Target, the bacterial CRISPR type III-B/RAMP module-associated protein Cmr5: MNLDTLCAHYGYKIVQRAAAELGQLPKDKKGRLENTVTKALGVLQEDGVYAMFLFLDYFKDRGESHGAGDAFSLAVELLRNPPLRLLRGRSRANGEQDDFPALADLGEDLDQLLLARQMLEQTFIYARYHAKALPTASGGGE

Starting design, a 92-residue minibinder: MRRRRYPKEDVEDAIDELIDRASDDPSPAERLAMEQVRRFLRRQIRRDSGDEDDEDGYVDEELFGFLLHMAKRMAPDDPELIAQLERWKDGR

Predicted structure:
Amino acid sequence: MNLDTLCAHYGYKIVQRAAAELGQLPKDKKGRLENTVTKALGVLQEDGVYAMFLFLDYFKDRGESHGAGDAFSLAVELLRNPPLRLLRGRSRANGEQDDFPALADLGEDLDQLLLARQMLEQTFIYARYHAKALPTASGGGE
Amino acid sequence: MRRRRYPKEDVEDAIDELIDRASDDPSPAERLAMEQVRRFLRRQIRRDSGDEDDEDGYVDEELFGFLLHMAKRMAPDDPELIAQLERWKDGR
């Protein structure tokens, strides 16, 4: 699988996971998903990789957004799993799972940080296209 | 809902305090991460207060909530900073 195909795959998975089993969302949730992905891409482009993940982490439990947690988790998977393997362990000093130390450590190798940024940028571009294309649930629109 | 507004200068001071406390002798990688955070927050302040040269501008309560969230992520071992920010958010 080439790197562009990998980005397209993860971009699709973000939207599919946010749409759950139905493969569609009510209009308001579809709009929130589109907004989440678009804003995350903007933060990535303007501020960087760490800032984008911090943005997603902030919004993952907030009702005015949709899909931030899914985007966070899948973006981490993209960077951690083969073929990229850009992230190391997930432990915090207190033993809890936390991705932020590994995300900060991306800056130890600027070539790896640049690759991570490029992969994430393309992934979120694909996710934005998929969010726009996602079918709207017509019968449940309240 | 009524939102509290925070003077732009106070929020900028809090950001500087957060960055200073989160990084005691930071590695180059940690410094890059901190600069990303600073840039992000300064961009949000410009959006909420308008012109960044407006010293009398105000920042939305939601941005202050984001600052508090970041303090918990970046300086988890500094409960005094977190408590100060929470008191300030509550108007105390």
């Amino acid at each position: 699988m080439n790197l562009d195909t990998l980005c397209a795959h993860y971009g699709y998975k973000i939207v599919q996971r946010a749409a759950a089993e139905l493969g569609q969302l009510p209009k308001d949730k579809k709009g929130r998903l589109e907004n989440t992905v678009t804003k995350a891409l903007g933060v990535l482009q303007e501020d960087g990789v760490y800032a984008m993940f911090l943005f997603l982490d902030y919004f993952k439990d907030r009702g005015e957004s949709h899909g931030a947690g899914d985007a966070f988790s899948l973006a981490v998977e993209l960077l951690r799993n083969p073929p990229l393997r850009l992230l190391r362990g997930r432990s915090r000093a207190n033993g809890e799972q936390d991705d932020f130390p590994a995300l900060a450590d991306l800056g130890e190798d600027l070539d790896q940080l640049l690759l991570a940024r490029q992969m994430l940028e393309q992934t979120f571009i694909y996710a934005r296209y998929h969010a726009k294309a996602l079918p709207t649930a017509s019968g449940g629109g309240e | 809902m009524r939102r509290r507004r925070y003077p732009k200068e106070d929020v900028e001071d809090a950001i500087d305090e957060l960055i200073d406390r989160a990084s005691d002798d930071p590695s180059p990688a940690e410094r890059l991460a901190m600069e990303q955070v600073r840039r992000f927050l300064r961009r949000q302040i410009r959006r909420d207060s308008g012109d960044e040269d407006d010293e009398d501008g105000y920042v939305d309560e939601e941005l202050f909530g984001f600052l508090l969230h970041m303090a918990k992520r970046m300086a988890p071992d500094d409960p005094e900073l977190i408590a100060q920010l929470e008191r300030w958010k509550d108007g105390r």

The site is a mostly helical face of Cmr5. Target Y50, L54, F55, Y58 and F59 form a hydrophobic patch, bordered by the acidic E46, D47, D57 and E108. The binder covers it with its second and third helices. On helix 2, binder Q36 hydrogen bonds to the target backbone, V37 and F40 rest on the patch, and R43 pairs with target D47. On helix 3, binder F66 and M70 meet target L54, while H69 and R73 reach target D57.

Every complex described here is a computed model, and every binding outcome is a prediction from such models rather than a measurement. Each trial mutates the binder and is compared with the baseline, the best design up to that point.

## Trial 1: positions 43 and 69

R43→K + H69→Y is predicted to be damaging. In the baseline, R43 lies against target E46 and forms a salt bridge with D47, while H69 hydrogen bonds to target D57 and touches Y58. Lysine keeps the charge but lacks arginine's broad hydrogen-bonding group, and tyrosine is bulkier than histidine. The mutant cannot be placed reliably on the target, so either change could be responsible.

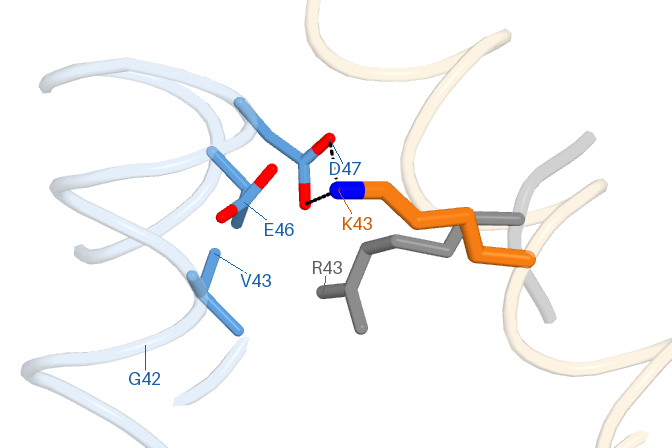
R43→K near target V43, E46 and D47, with the old side chain gray, the new one orange and target residues blue. Dashes in these pictures mark polar contacts in a single prediction; the text counts only contacts that most of the models share.

## Trial 2: along helix 2

L32→M + A33→L + R39→E + R43→Q is predicted to be severely damaging. No dependable bound model emerges, but the old contacts suggest hazards. Binder A33 sits against target Y50 and A104, where leucine may not fit, whereas L32 only grazes the target. R39→E and R43→Q remove positive charge beside target E46 and D47, and the former adds an acid there.

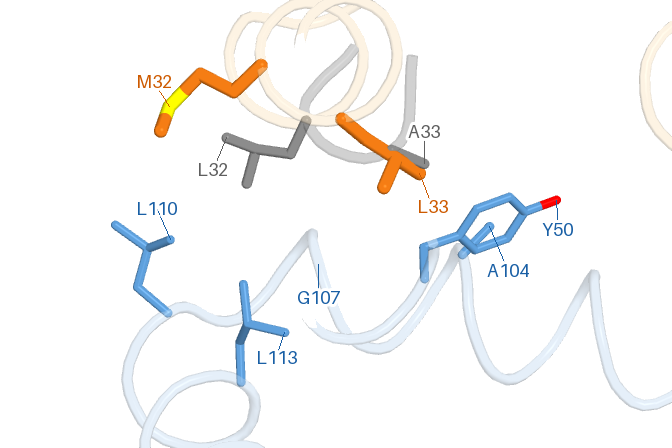
A33→L and L32→M near target Y50, A104, G107, L110 and L113.

## Trial 3: position 66

F66→Y is predicted to be tolerated, with no clear gain, and is not kept. The ring stays on target L54 and Y58, leaves F55 and gains a hydrogen bond to D57. Binder H69 meanwhile loses its own bond to target D57, so one interaction may simply replace another.

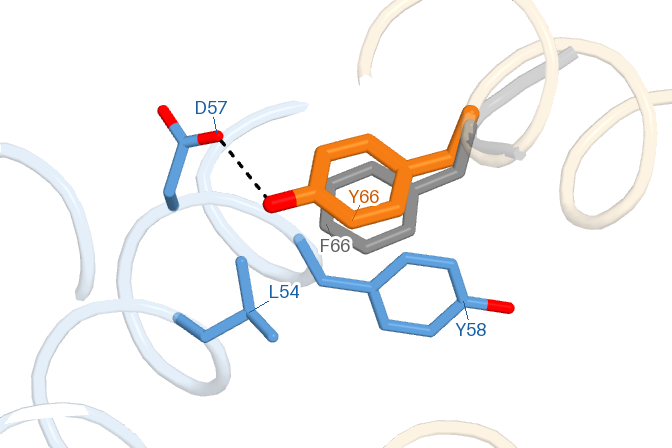
F66→Y beside target L54, D57 and Y58, with the old binder overlaid on the new pose.

## Trial 4: positions 29 and 70

The pair A29→G + M70→F is predicted to be advantageous and joins the baseline. M70 touches target L54, while F70 covers both L54 and Y50, a natural setting for an aromatic ring. Glycine gives up most of alanine's packing on target G107 and E108, but nearby binder S27 gains a hydrogen bond to E108. Binder E62 also settles against target Y58 and F59. Either mutation could supply the benefit.

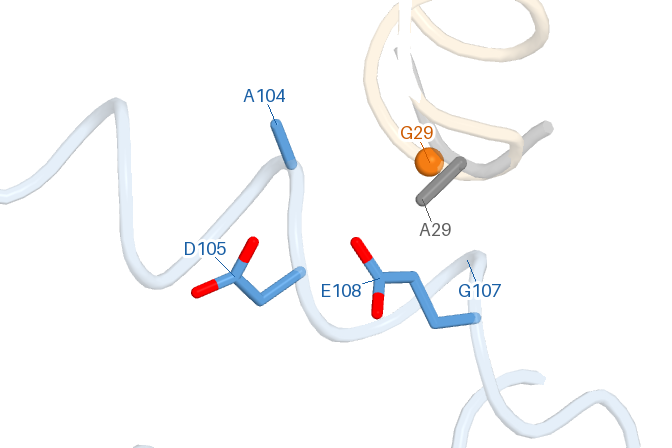
A29→G near target A104, D105, G107 and E108.

## Trial 5: positions 43 and 62

Heavy damage is predicted for R43→Y + E62→M. Tyrosine finds no stable partner, forfeiting arginine's contact with target E46 and its salt bridge to D47. On helix 3, methionine still touches target F59 but loses the packing and backbone hydrogen bond that E62 makes with Y58. Both helices give something up, so this trial cannot divide the cost.

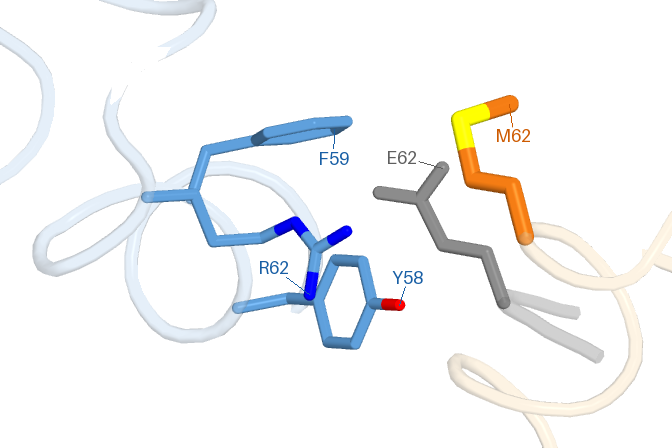
E62→M near target Y58, F59 and R62.

## Trial 6: position 40

F40→Y is predicted to be advantageous, and the baseline takes it on. Both rings lie against target V43, D47 and F55, so the contacts do not explain the gain. Tyrosine may suit this boundary between hydrophobic and charged surface because it keeps the ring while adding a polar tip.

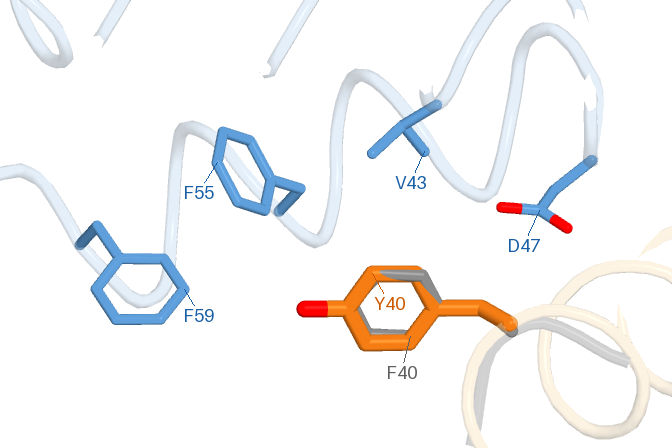
F40→Y among target V43, D47, F55 and F59.

## Trial 7: position 74

The prediction for M74→Q is that it is damaging. Methionine only brushes target Y50, whereas glutamine hydrogen bonds to it. However, binder F70 loses its packing on that same tyrosine, and H69 leaves target L54. The new bond may not repay those losses, even with some added packing from helix 2.

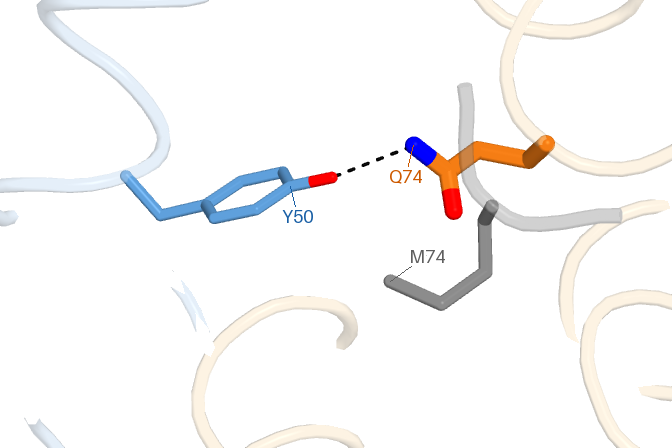
M74→Q beside target Y50.

## Trial 8: the N-terminus and helix 3

M1→S + E62→D + F66→V + M74→Q is predicted to be advantageous, and all four are carried forward. Like glutamate, the shorter D62 packs against target Y58 and F59 and pairs with target R62, and it adds a hydrogen bond to Y58. V66 keeps target L54 and Y58 but lets go of F55. Q74 again bonds to target Y50, and position 1 makes no lasting contact.

Since M74→Q alone is predicted to be damaging, its companions probably outweigh it or change its surroundings.

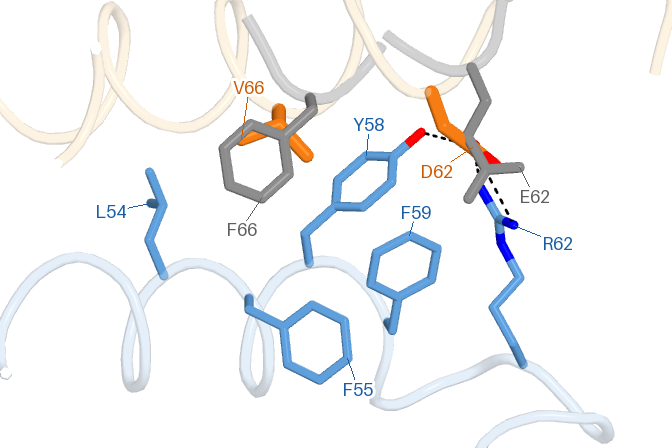
E62→D and F66→V against target L54, F55, Y58, F59 and R62.

## Trial 9: position 89

K89→Y, on helix 4, is predicted to be damaging. Lysine just reaches target Y58, and tyrosine only skims target Y58 and R62. These faint contacts offer no clear explanation, though a large ring with little to bury against may be a poor replacement for a surface charge.

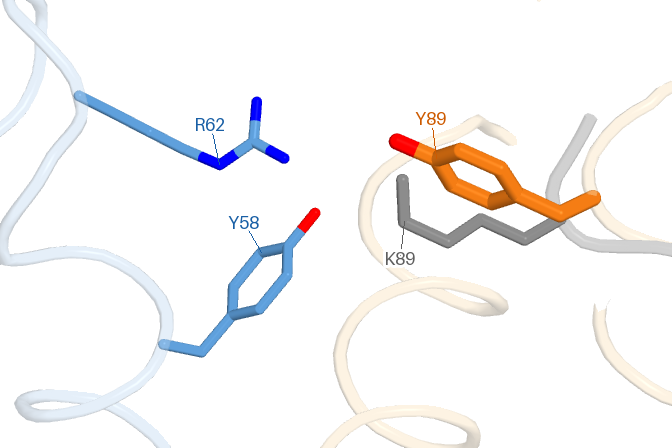
K89→Y near target Y58 and R62.

## Trial 10: position 43

On its own, R43→Y is predicted to be severely damaging. As in trial 5, the contact with target E46 and the salt bridge to D47 vanish, with nothing steady in their place. This mutation could therefore account for that earlier result without E62→M. The acidic edge of the site appears to need arginine's reach and charge.

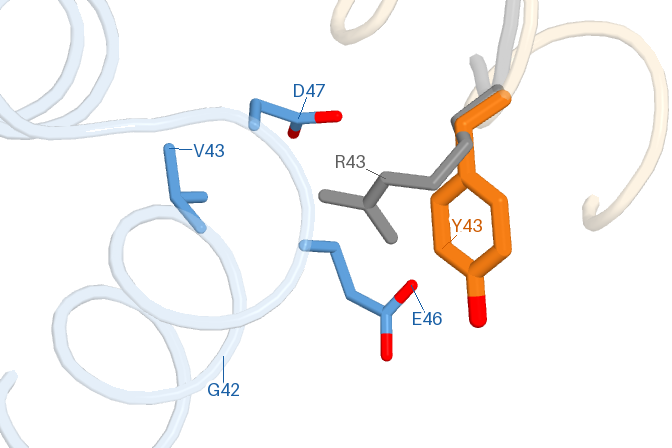
R43→Y near target G42, V43, E46 and D47.

## Trial 11: positions 39, 47, 73 and 84

An advantageous outcome is predicted for R39→S + R47→E + R73→K + Q84→E, which becomes the baseline. R39 hydrogen bonds to the backbone of target D47, and the much smaller serine still bonds to and packs against that residue. K73 preserves arginine's salt bridge with target D57 and its packing on F100. Binder positions 47 and 84 have no steady contact before or after, and Q74 loses its bond to target Y50. The binder becomes more negative, but the contacts single out no cause for the gain.

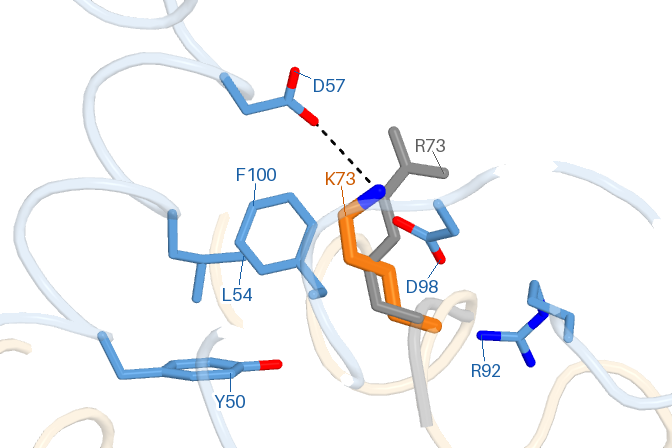
R73→K among target Y50, L54, D57, R92, D98 and F100.

## Trial 12: position 27

S27→T is predicted to be tolerated, leaving the baseline unchanged. Both residues hydrogen bond to target E108 from the loop before helix 2, and threonine's extra methyl group seems to make no difference.

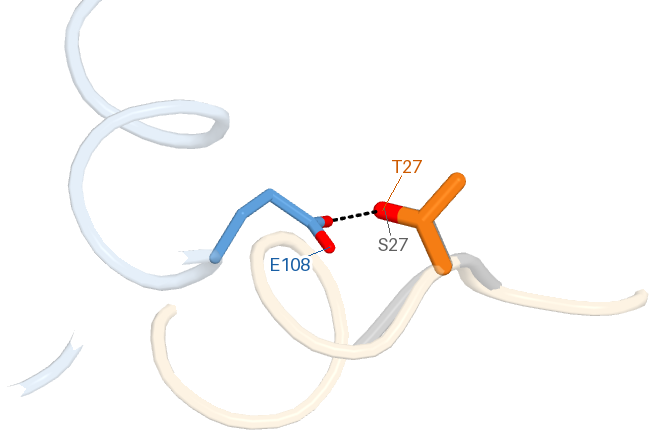
S27→T beside target E108.

## Trial 13: positions 7 and 18

P7→T + L18→V is predicted to be damaging. Neither position, in the first strand and first helix respectively, has a steady target contact before or after. The cost may lie in the binder's own fold, since proline restricts the backbone and valine favors helices less than leucine does.

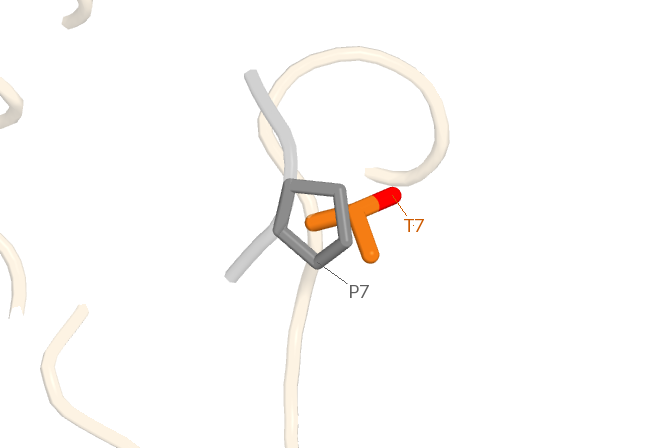
P7→T, with no target residue close enough to draw.

## Trial 14: position 61

A damaging effect is predicted for E61→L. Glutamate has only a glancing contact with target Y58, and leucine makes no stable contact at all. Next door, binder D62 loses its packing on target F59. The mutation may unsettle this part of helix 3 while leaving a hydrophobic side chain exposed.

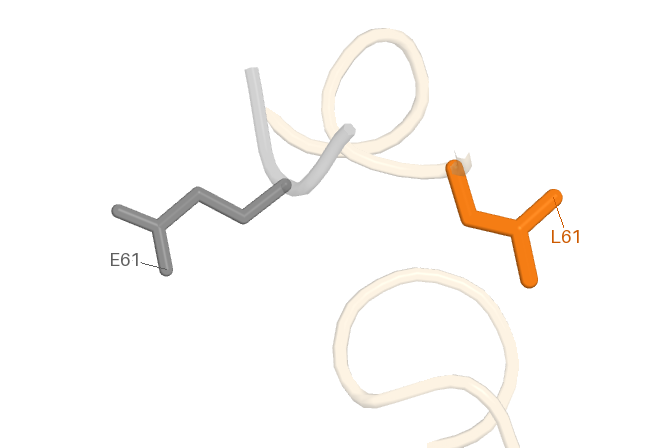
E61→L, with the old binder overlaid on the new pose and no target residue near enough to show.

## Trial 15: positions 27, 30, 36 and 70

S27→D + E30→K + Q36→H + F70→D is predicted to be very damaging. The bound arrangement becomes uncertain, leaving only the old contacts as a guide. Q36 hydrogen bonds to the backbone of target V49, Y50 and A51, a fit histidine may not reproduce. F70→D puts a charge where a ring covers target Y50 and L54, and S27→D puts an acid beside target E108. E30 has little contact to lose. Several of these changes could contribute.

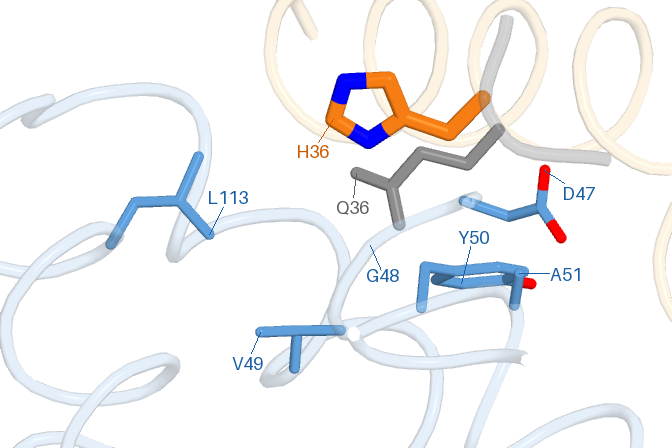
Q36→H near target D47, G48, V49, Y50, A51 and L113.

## Trial 16: positions 30, 36, 69 and 76

E30→R + Q36→E + H69→F + P76→E is predicted to be strongly damaging. E36 retains glutamine's contacts but brings a negative charge next to target D47. F69 cannot make histidine's hydrogen bond to target D57 and also leaves L54, while binder D62 comes away from target Y58 and F59. R30 remains peripheral. E76 gains a salt bridge with target R92, which does not rescue the combination.

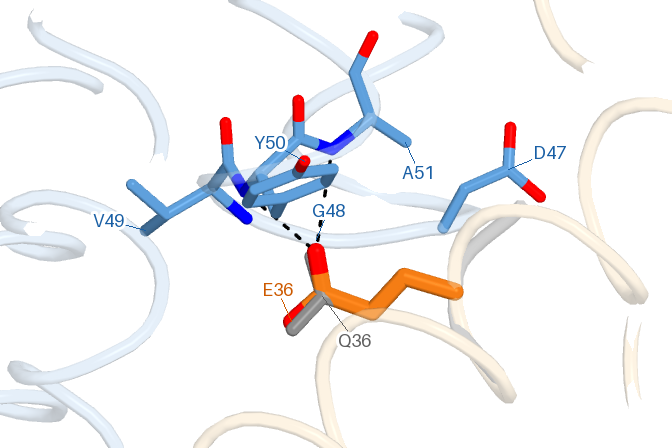
Q36→E against target D47, G48, V49, Y50 and A51.

## Trial 17: position 62

The single mutation D62→Y is predicted to be severely damaging. Tyrosine still rests on target Y58 and F59, but the hydrogen bond to Y58 and the salt bridge with target R62 are gone. Despite its aromatic neighbors, this position seems to need an acid's polar interactions more than a ring.

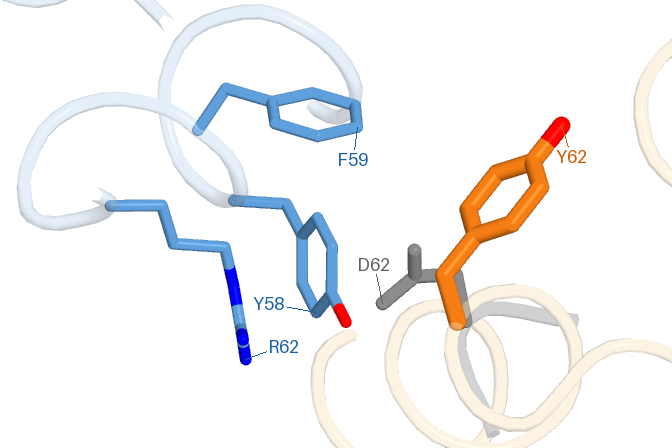
D62→Y beside target Y58, F59 and R62.

## Trial 18: position 27

S27→R is predicted to be tolerated, performing about as well as the baseline, and is not adopted. Serine's hydrogen bond to target E108 gives way to salt bridges with D105 and E108. At this outer edge, competition from water and the cost of ordering a long side chain may cancel their benefit.

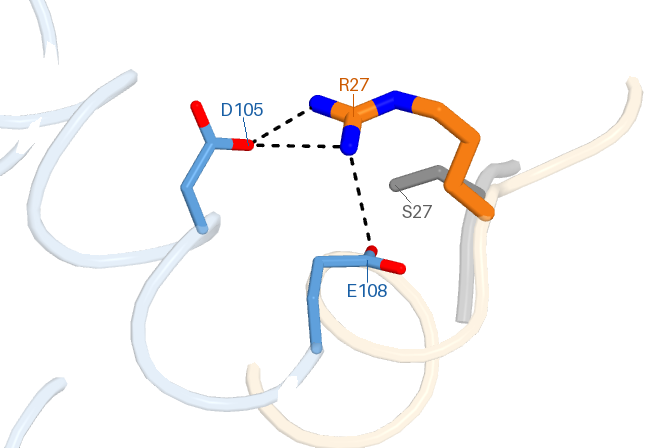
S27→R near target D105 and E108.

## The final design

The best design is the baseline from trial 11: SRRRRYPKEDVEDAIDELIDRASDDPSPGERLAMEQVRSYLRRQIREDSGDEDDEDGYVDEDLFGVLLHFAKKQAPDDPELIAELERWKDGR

It carries M1→S + A29→G + R39→S + F40→Y + R47→E + E62→D + F66→V + M70→F + R73→K + M74→Q + Q84→E. It is predicted to be highly advantageous over the start, and its interface is modeled with confidence.

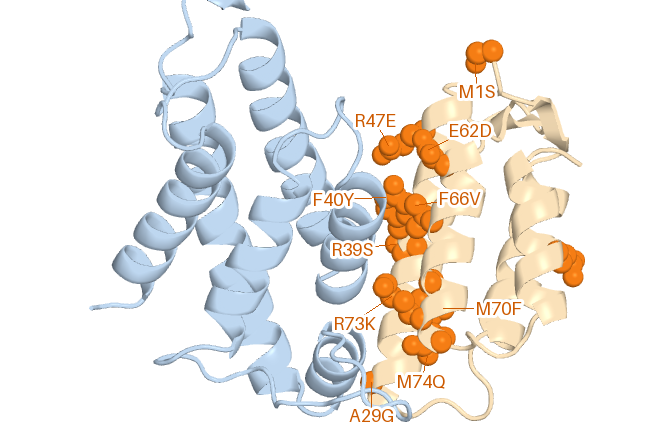
The final complex, with the target pale blue, the binder pale orange and side chains that differ from the start as orange spheres.

## What this target wants

The predictions favor a hydrophobic center with well-matched polar residues around it. Binder A33, V37, Y40, V66 and F70 cover the patch running from target Y50 to Y58. Tyrosine is preferred to phenylalanine at 40, while position 66 need not be aromatic.

Around that center, single mutations most clearly support arginine at binder position 43, facing target D47, and an acid at 62, facing target R62. The models also favor keeping Q36 on the target backbone and H69 and a basic residue at 73 on target D57, though these are only tested in combinations. Binder position 27 accepts serine, threonine or arginine beside target E108.

The predictions argue against tyrosine at 43 or 62, against hydrophobic replacements at the peripheral positions 61 and 89 and, less certainly, against acids at 36 or 70 or changes to the supporting fold. An added hydrogen bond or salt bridge does not by itself improve predicted binding, especially when it displaces existing contacts.